A binder at this site has to cover exposed nonpolar side chains that lie among charged residues and loops with open backbone groups. Burying the nonpolar surface is generally favorable, but each polar group buried along with it loses its water and needs a new partner. The target is a TlpA family protein disulfide reductase from Ichthyocystis, possibly a single domain of it, and the binder is a nanobody of 117 residues. All structures and binding effects described here come from computation, and none is an experimental measurement.

Target sequence: MVGIDGKLATVRAEPGQVVFSNFWGTWCDSCEKEINLILGLYRDYFPLSVKFVSVAVDSIEDVVVFNKKKMITYPVYVSDISAIRFLLKYGDSSGVLPFTLVAHGRFRRAFVGELKDKAIREFIDKELCLVRKDVGL

Starting nanobody: QVQLVESGGGLVQAGGSLRLSCAASGITVKNYMLAWYRQDPGKQRALVARIYSDRMIYYDDSVKGRFTISRDNAKNTVHLQMNSLKPEDTAVYYCNAISNRTSEDYWGQGTQVTVSS

Here is the predicted structure of the unmutated complex.
Amino acid sequence: MVGIDGKLATVRAEPGQVVFSNFWGTWCDSCEKEINLILGLYRDYFPLSVKFVSVAVDSIEDVVVFNKKKMITYPVYVSDISAIRFLLKYGDSSGVLPFTLVAHGRFRRAFVGELKDKAIREFIDKELCLVRKDVGL
Amino acid sequence: QVQLVESGGGLVQAGGSLRLSCAASGITVKNYMLAWYRQDPGKQRALVARIYSDRMIYYDDSVKGRFTISRDNAKNTVHLQMNSLKPEDTAVYYCNAISNRTSEDYWGQGTQVTVSS
């Protein structure tokens, strides 16, 4: 994956860390509509050690222009069309965007299509609670 | 009322070519993610190719380099050019359109492609 600054990036998570991965494209109107929702999630959950991985299935040139226009604050990575194989494998049999994967350890939960703010927040809160019990209790 | 109507299927010898067409009505194909799926007997439909945008087109590995998906906005159609056909390409092929805005999806009735050895 390549960050929007053109540098190569490797995504790593700490043991037990909740990872929120969102796949999108500048060509995707549904993806654009949920950007403000994801900005809010980042603001609220990044301080709680949730790792955010934003992956644009797109050209780096288009993502750089789009990111400036939308003032995205979380890290954005760019992938070619091969990322669709990942979506197909992890619960998006149609290969459509947007697609979100929430993971920790071996746990994986896929969300196909636009996120609903209340539903995704309740889900993340639940998974954070489970991770804390495994570590602290 | 949205309709997708496939045509161009049939029987062809291995190594041959077919061009599948999908005529759309009730939608404008320009505003949709457009795809071809295949279905083998007893299996779920499998994605063969999808246009996300003019620059972002996905092909299944088994067809990459042999099949080409395209759209004709003026005729409101989607096409699948199938070259170097193999017996394992035999299946019912379905046209699919998914709205960029609403995620509503539409399907054609399917067209049979049969590749003889």

Residues are numbered sequentially along each chain, with no antibody scheme. In the starting model, the binder's CDR2 loop lies across the target's W27 and a helical patch of I81, I84 and L88. M33 of CDR1 touches target W27 and V96, while CDR3 reaches target D29, S30 and K33. Each trial mutates the best design so far, called the reference, and is compared with it.

## Trial 1: positions 55 and 100

With R55K/N100T, predicted binding is improved. In CDR2, lysine keeps the salt bridge that arginine makes with target D62. In CDR3, T100 retains the backbone hydrogen bonds of N100 to target S30, adds one to the backbone of D29, and rests against W27. Threonine's methyl group plausibly suits that indole ring better than an amide does, although the two mutations are not tested separately. Both enter the reference.

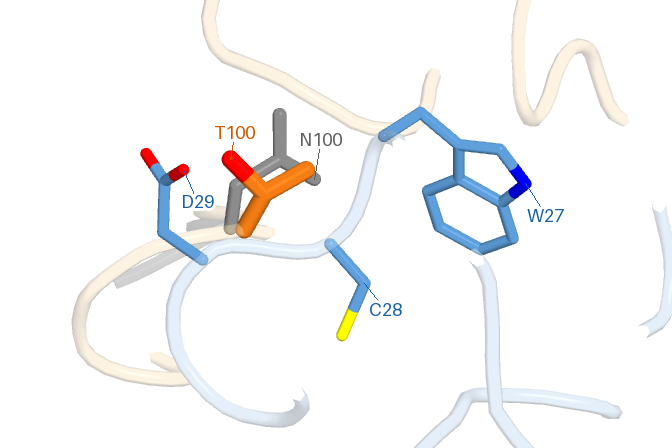
N100T near target W27, C28 and D29, with the old side chain gray, the new one orange and the target's residues blue. Here and below, any dashes link polar atoms that lie close in one sampled model; the text goes by what most predictions agree on, which may be fewer bonds.

## Trial 2: positions 52, 55 and 57

Y52W/K55Y/I57Y, all in CDR2, is strongly disfavored by the calculation. The variant has no reliable placement on the target, so we can reason only from the old contacts. Binder Y52 sits among target W27, I81, I84 and G95 and hydrogen-bonds to the G95 backbone. Tryptophan is larger and lacks its hydroxyl, while tyrosine at 55 cannot form the salt bridge with D62. Either change could matter, as could added bulk at 57, which only grazes target I81. The reference is kept.

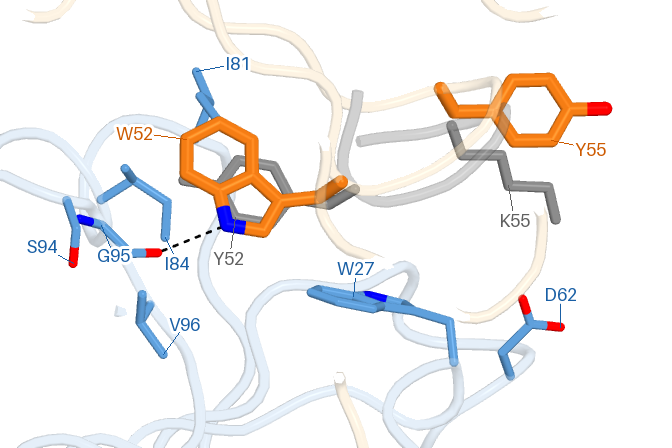
Y52W and K55Y, with target W27, D62, I81, I84 and G95 among the residues drawn.

## Trial 3: positions 33, 58 and 101

The combination M33Q/Y58F/R101S is more likely to bind, by the model. Binder Q33 stays against target V96 and gains a hydrogen bond to the L97 backbone, which methionine's side chain cannot donate. F58 keeps tyrosine's contacts with I81, I84 and L88 and adds R85, so the hydroxyl appears dispensable on this largely nonpolar patch. S101 gives up arginine's contacts with target D29 and K33 and settles against S30, removing a positive charge from the vicinity of that lysine.

The neighbors adjust too. Binder R50 and I98 now touch V96, and T100 gains a hydrogen bond to S30 while leaving W27 and D29. The K55 salt bridge drops out of this model. Credit cannot be divided among the mutations, and all three are carried forward.

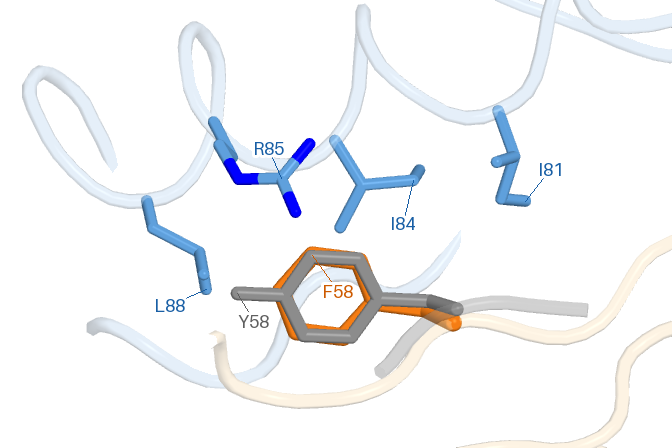
Y58F beside target I81, I84, R85 and L88.

## Trial 4: positions 50 and 53

R50S/S53M greatly reduces predicted binding. Binder R50 reaches the backbone of target S94 and lies against V96, whereas the much shorter serine makes no lasting contact. M53 touches W27, as S53 does. Framework Y37 picks up contacts with S94, but Q33 and T100 both lose their hydrogen bonds to the L97 backbone, and T100 leaves G113. One reading is that the long arginine helps position the binder along this target loop, though the methionine may share the blame. Neither mutation is kept.

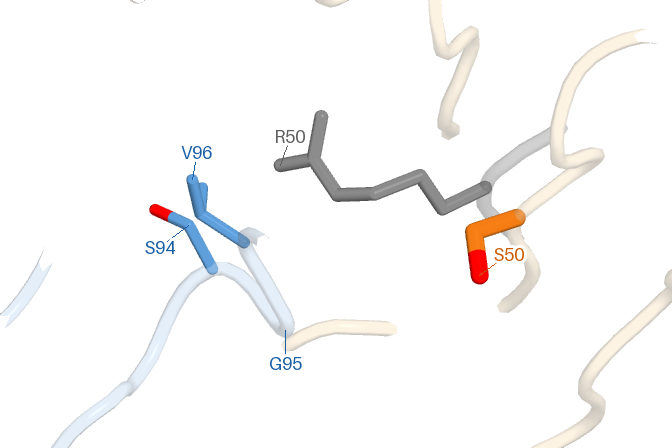
R50S next to target S94, G95 and V96.

## Trial 5: positions 52, 53 and 56

For Y52R/S53W/M56L, the model finds binding far less likely. It yields no trustworthy complex. Arginine would bring a charge into the mostly nonpolar surroundings of Y52, and tryptophan would put a large ring where a small serine meets target W27. Branched leucine may also fit differently from flexible M56, which lies against target V57, D58 and I81. These explanations cannot be separated, and the reference stands.

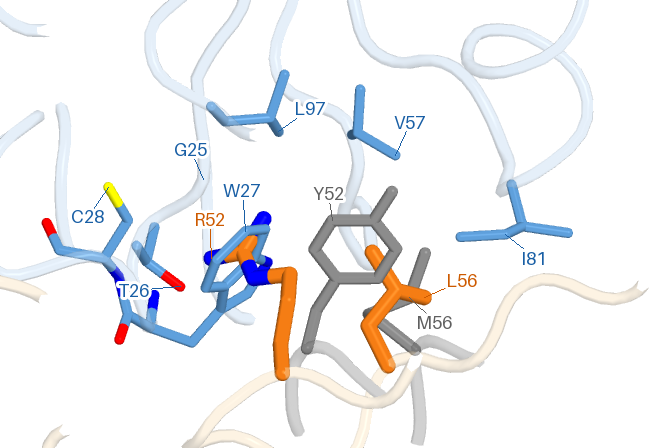
Y52R and M56L laid onto the earlier design's pose, near target W27, C28, V57 and I81.

## Trial 6: positions 52 and 53

Y52L/S53V is predicted to be very harmful. Again the binder has no dependable position. Both new side chains are nonpolar, so hydrophobic character alone seems insufficient here. Leucine lacks the flat ring and the hydroxyl with which Y52 engages target W27, I81, I84 and G95, and valine adds a branch next to W27. The reference retains Y52 and S53.

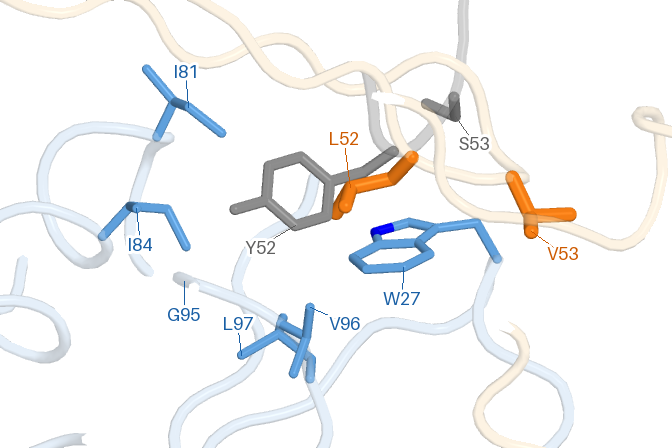
Y52L and S53V laid onto the earlier design's pose, with target W27, I81, I84 and G95 nearby.

## Trial 7: positions 53, 57 and 58

Predicted binding falls sharply with S53T/I57L/F58S. T53 still touches target W27, and L57 is as marginal to I81 as isoleucine is. The visible change is at 58, where serine reaches only I81 and leaves I84, R85 and L88. The salt bridge from framework D61 to target R85 also disappears, along with the hydrogen bond from T100 to L97. Uncovering the helical patch is the likeliest cause, although F58S is not isolated. The variant is set aside.

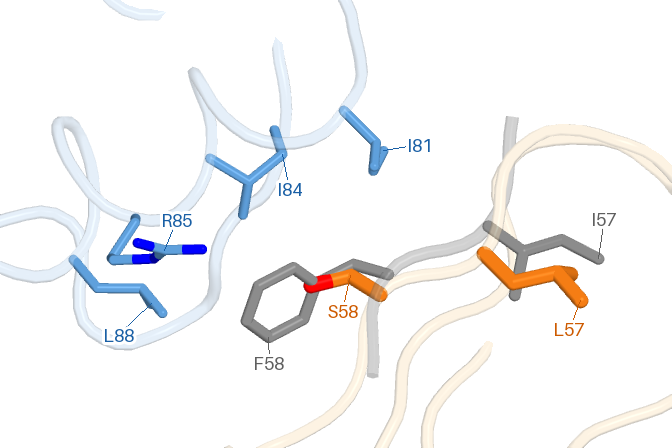
F58S and I57L alongside target I81, I84, R85 and L88.

## Trial 8: positions 53, 57 and 58

The calculation heavily disfavors S53W/I57V/F58M. No credible binding arrangement emerges, even with Y52 intact. Tryptophan at 53 may crowd target W27, and methionine at 58 may cover the helical patch less well than a rigid ring. Valine only trims a residue that has little contact with the target. The reference does not change.

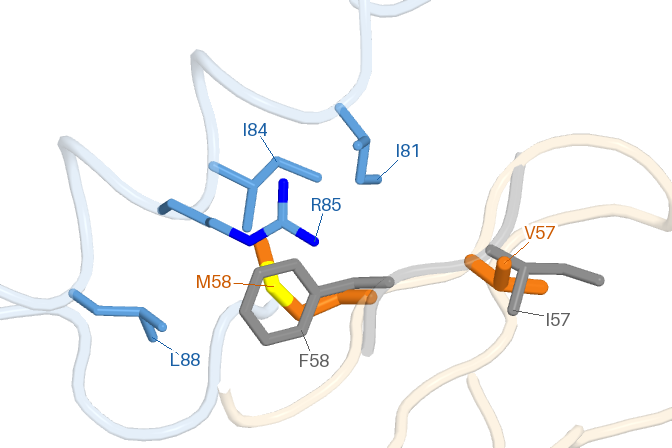
F58M and I57V with target I81, I84, R85 and L88.

## Trial 9: positions 54 and 59

D54E/Y59F is favored by the calculation. Neither aspartate nor glutamate at 54 has a stable target contact, and either ring at 59 only brushes target R85. The new interactions appear in CDR3, where T100 forms a backbone-to-backbone hydrogen bond with target E114 and S101 also hydrogen-bonds to E114. A small shift in loop shape or binding angle is conceivable, but the contacts at the mutated positions do not explain the result. Both mutations join the reference.

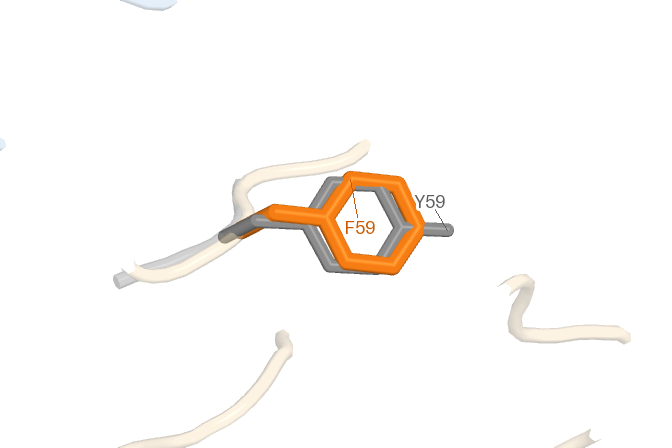
Y59F, with no target residue close enough to be drawn.

## Trial 10: positions 52 and 58

Y52R/F58W makes the design much less likely to bind, by the model. The complex cannot be placed with confidence. In the reference, both binder rings rest on target I81 and I84, so the mutations disturb the same patch from two sides. Charge at 52, extra bulk at 58, or both may be responsible. The reference stays.

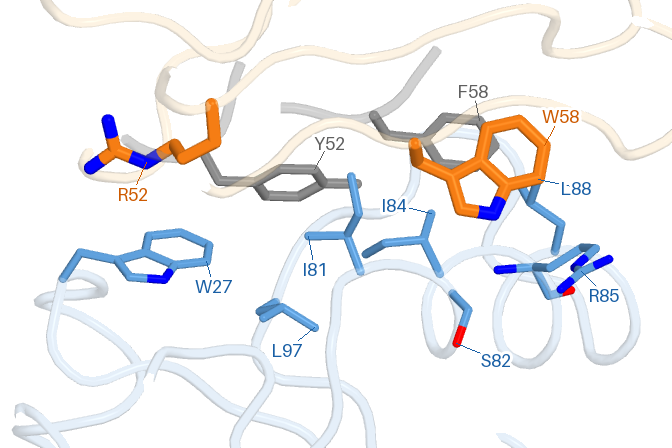
Y52R and F58W near target W27, I81, I84, R85 and L88.

## Trial 11: positions 57 and 101

With I57Y/S101N, predicted binding is greatly reduced. Y57 remains at the edge of target I81. N101 loses the hydrogen bonds that S101 makes to S30 and E114, and only skims G113 and E114. Next door, T100 shifts toward target S30 and P98, giving up V96, G113 and its bond to the L97 backbone. This suggests that even a modestly larger polar residue can displace CDR3, though an indirect effect of Y57 remains possible. Both mutations are dropped.

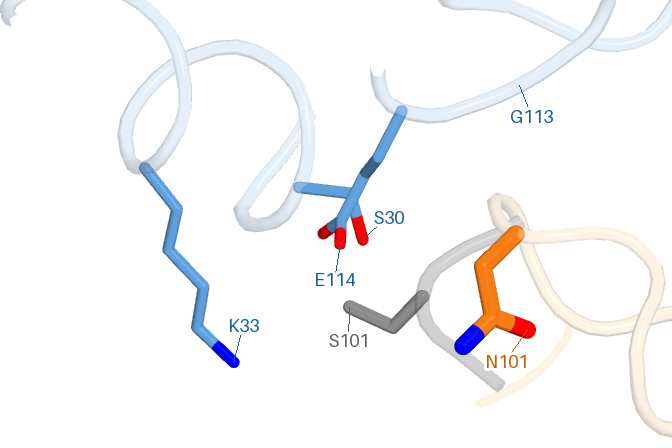
S101N among target S30, K33, G113 and E114.

## Trial 12: positions 55 and 98

A large loss of predicted binding follows K55M/I98Y. In the current reference, binder K55 once more pairs with target D62, and neutral methionine finds no lasting contact in its place. Y98 touches V96 as isoleucine does, but T100 loses its hold on L97, and M56 moves from I81 toward W27. Framework K64 also comes near the like charge of target R85. The missing salt bridge and the larger ring could each contribute, and the reference is retained.

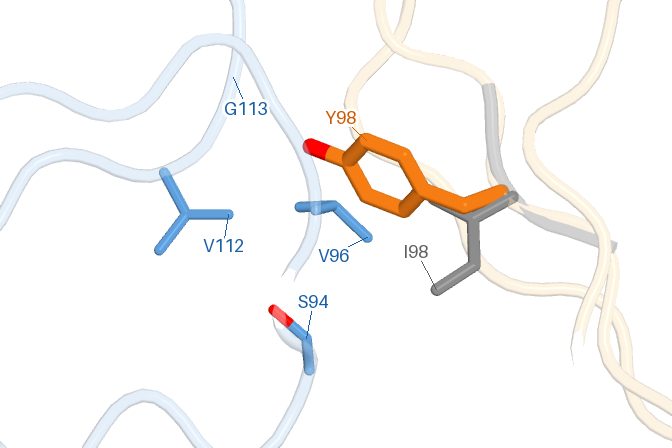
I98Y near target S94, V96, V112 and G113.

## Trial 13: positions 59 and 101

F59Y/S101R, which restores two starting residues, is predicted to be harmful. Y59 gains a backbone hydrogen bond with target R85. R101, however, loses serine's bonds to S30 and E114 and sits close to the positive K33, while T100 trades G113 for P98. Repulsion and lost hydrogen bonds offer a reasonable explanation, though the reversal at 59 may count as well. The reference keeps F59 and S101.

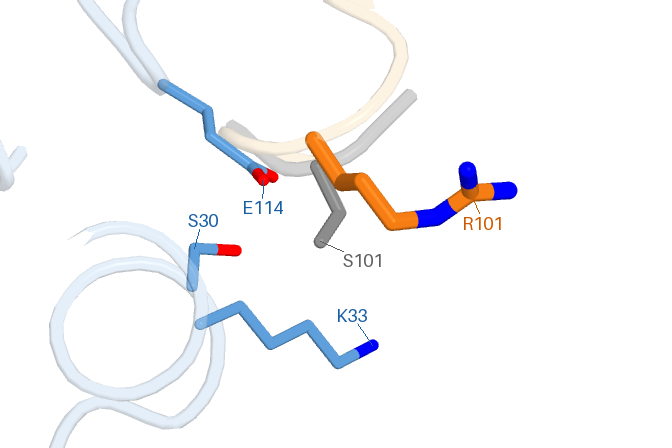
S101R with target S30, K33 and E114.

## Trial 14: positions 52, 53 and 101

The calculation goes strongly against Y52R/S53F/S101I. It offers no convincing complex. The mutations remove the Y52 ring, add bulk beside target W27, and replace the serine that bonds to E114 with a nonpolar side chain. Every replacement of Y52 so far leaves the binder without a reliable placement, but always in company with other mutations. None of these changes is adopted.

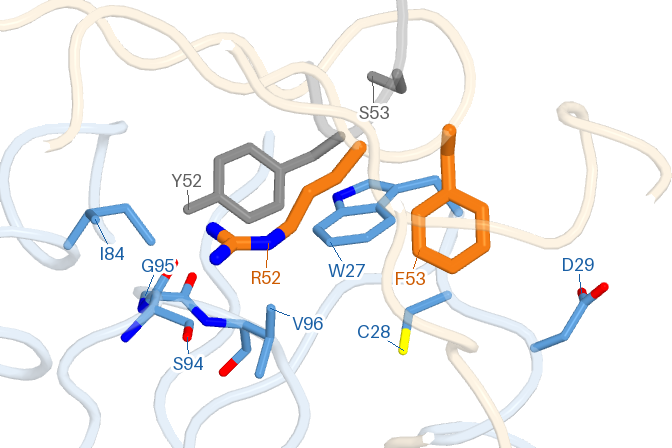
Y52R and S53F laid onto the earlier design's pose, near target W27, I84, G95 and V96.

## Trial 15: positions 33 and 101

Q33A/S101R is predicted to do substantial harm. Alanine loses the contacts that binder Q33 makes with target W27, V96 and the L97 backbone. R101 keeps a backbone hydrogen bond to S30 but loses the bond to E114. T100 leaves V96 and L97 and now bonds to S30 through its backbone. The drop exceeds that in trial 13, which also contains S101R, suggesting a cost for shortening residue 33, although the variants differ at 59 too. The reference is kept.

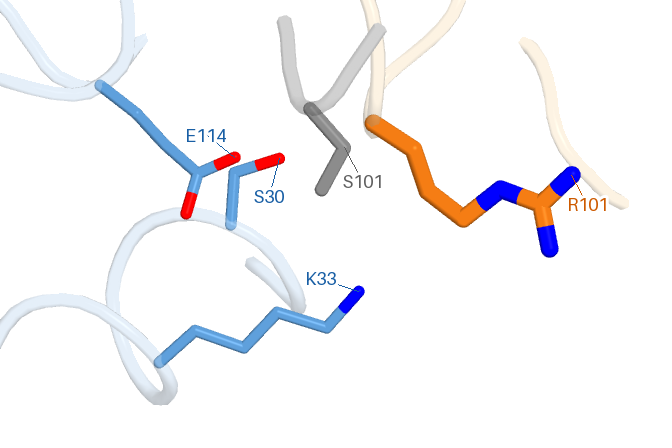
S101R shown against target S30, K33 and E114.

## The resulting design

The best design overall is the reference from trial 9, carrying M33Q/D54E/R55K/Y58F/Y59F/N100T/R101S. Its predicted binding is greatly improved over the start, and its interface is modelled with confidence.

Final nanobody: QVQLVESGGGLVQAGGSLRLSCAASGITVKNYQLAWYRQDPGKQRALVARIYSEKMIFFDDSVKGRFTISRDNAKNTVHLQMNSLKPEDTAVYYCNAISTSTSEDYWGQGTQVTVSS

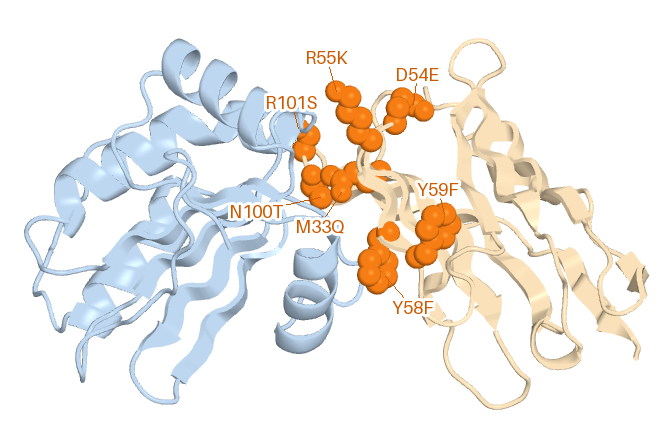
The whole final complex, with the target pale blue, the binder pale orange and the side chains that differ from the start as orange spheres.

## What the target asks of a binder

Every trial changes several residues, so preferences at single positions are inferences. The predictions favor an aromatic center in CDR2: tyrosine at 52 among target W27, I81 and I84, bonded to the G95 backbone, and phenylalanine at 58 over I81, I84, R85 and L88. Beside them, serine at 53 meets W27, and methionine at 56 covers V57, D58 and I81.

Around this center, the predictions favor polar side chains of the right reach. Binder R50 bonds to the backbone of target S94, and Q33 and T100 to that of L97, with I98 against V96. Small hydroxyl residues at 100 and 101 let CDR3 engage target S30 and E114. At the rim, binder K55 and D61 complement target D62 and R85. E54 and F59 belong to the favored design without a clear contact role.

The changes to avoid, according to the model, are replacing Y52 or F58, enlarging residues 53, 98 or 101, shortening 33 or 50, neutralizing 55, and placing a positive charge near target K33.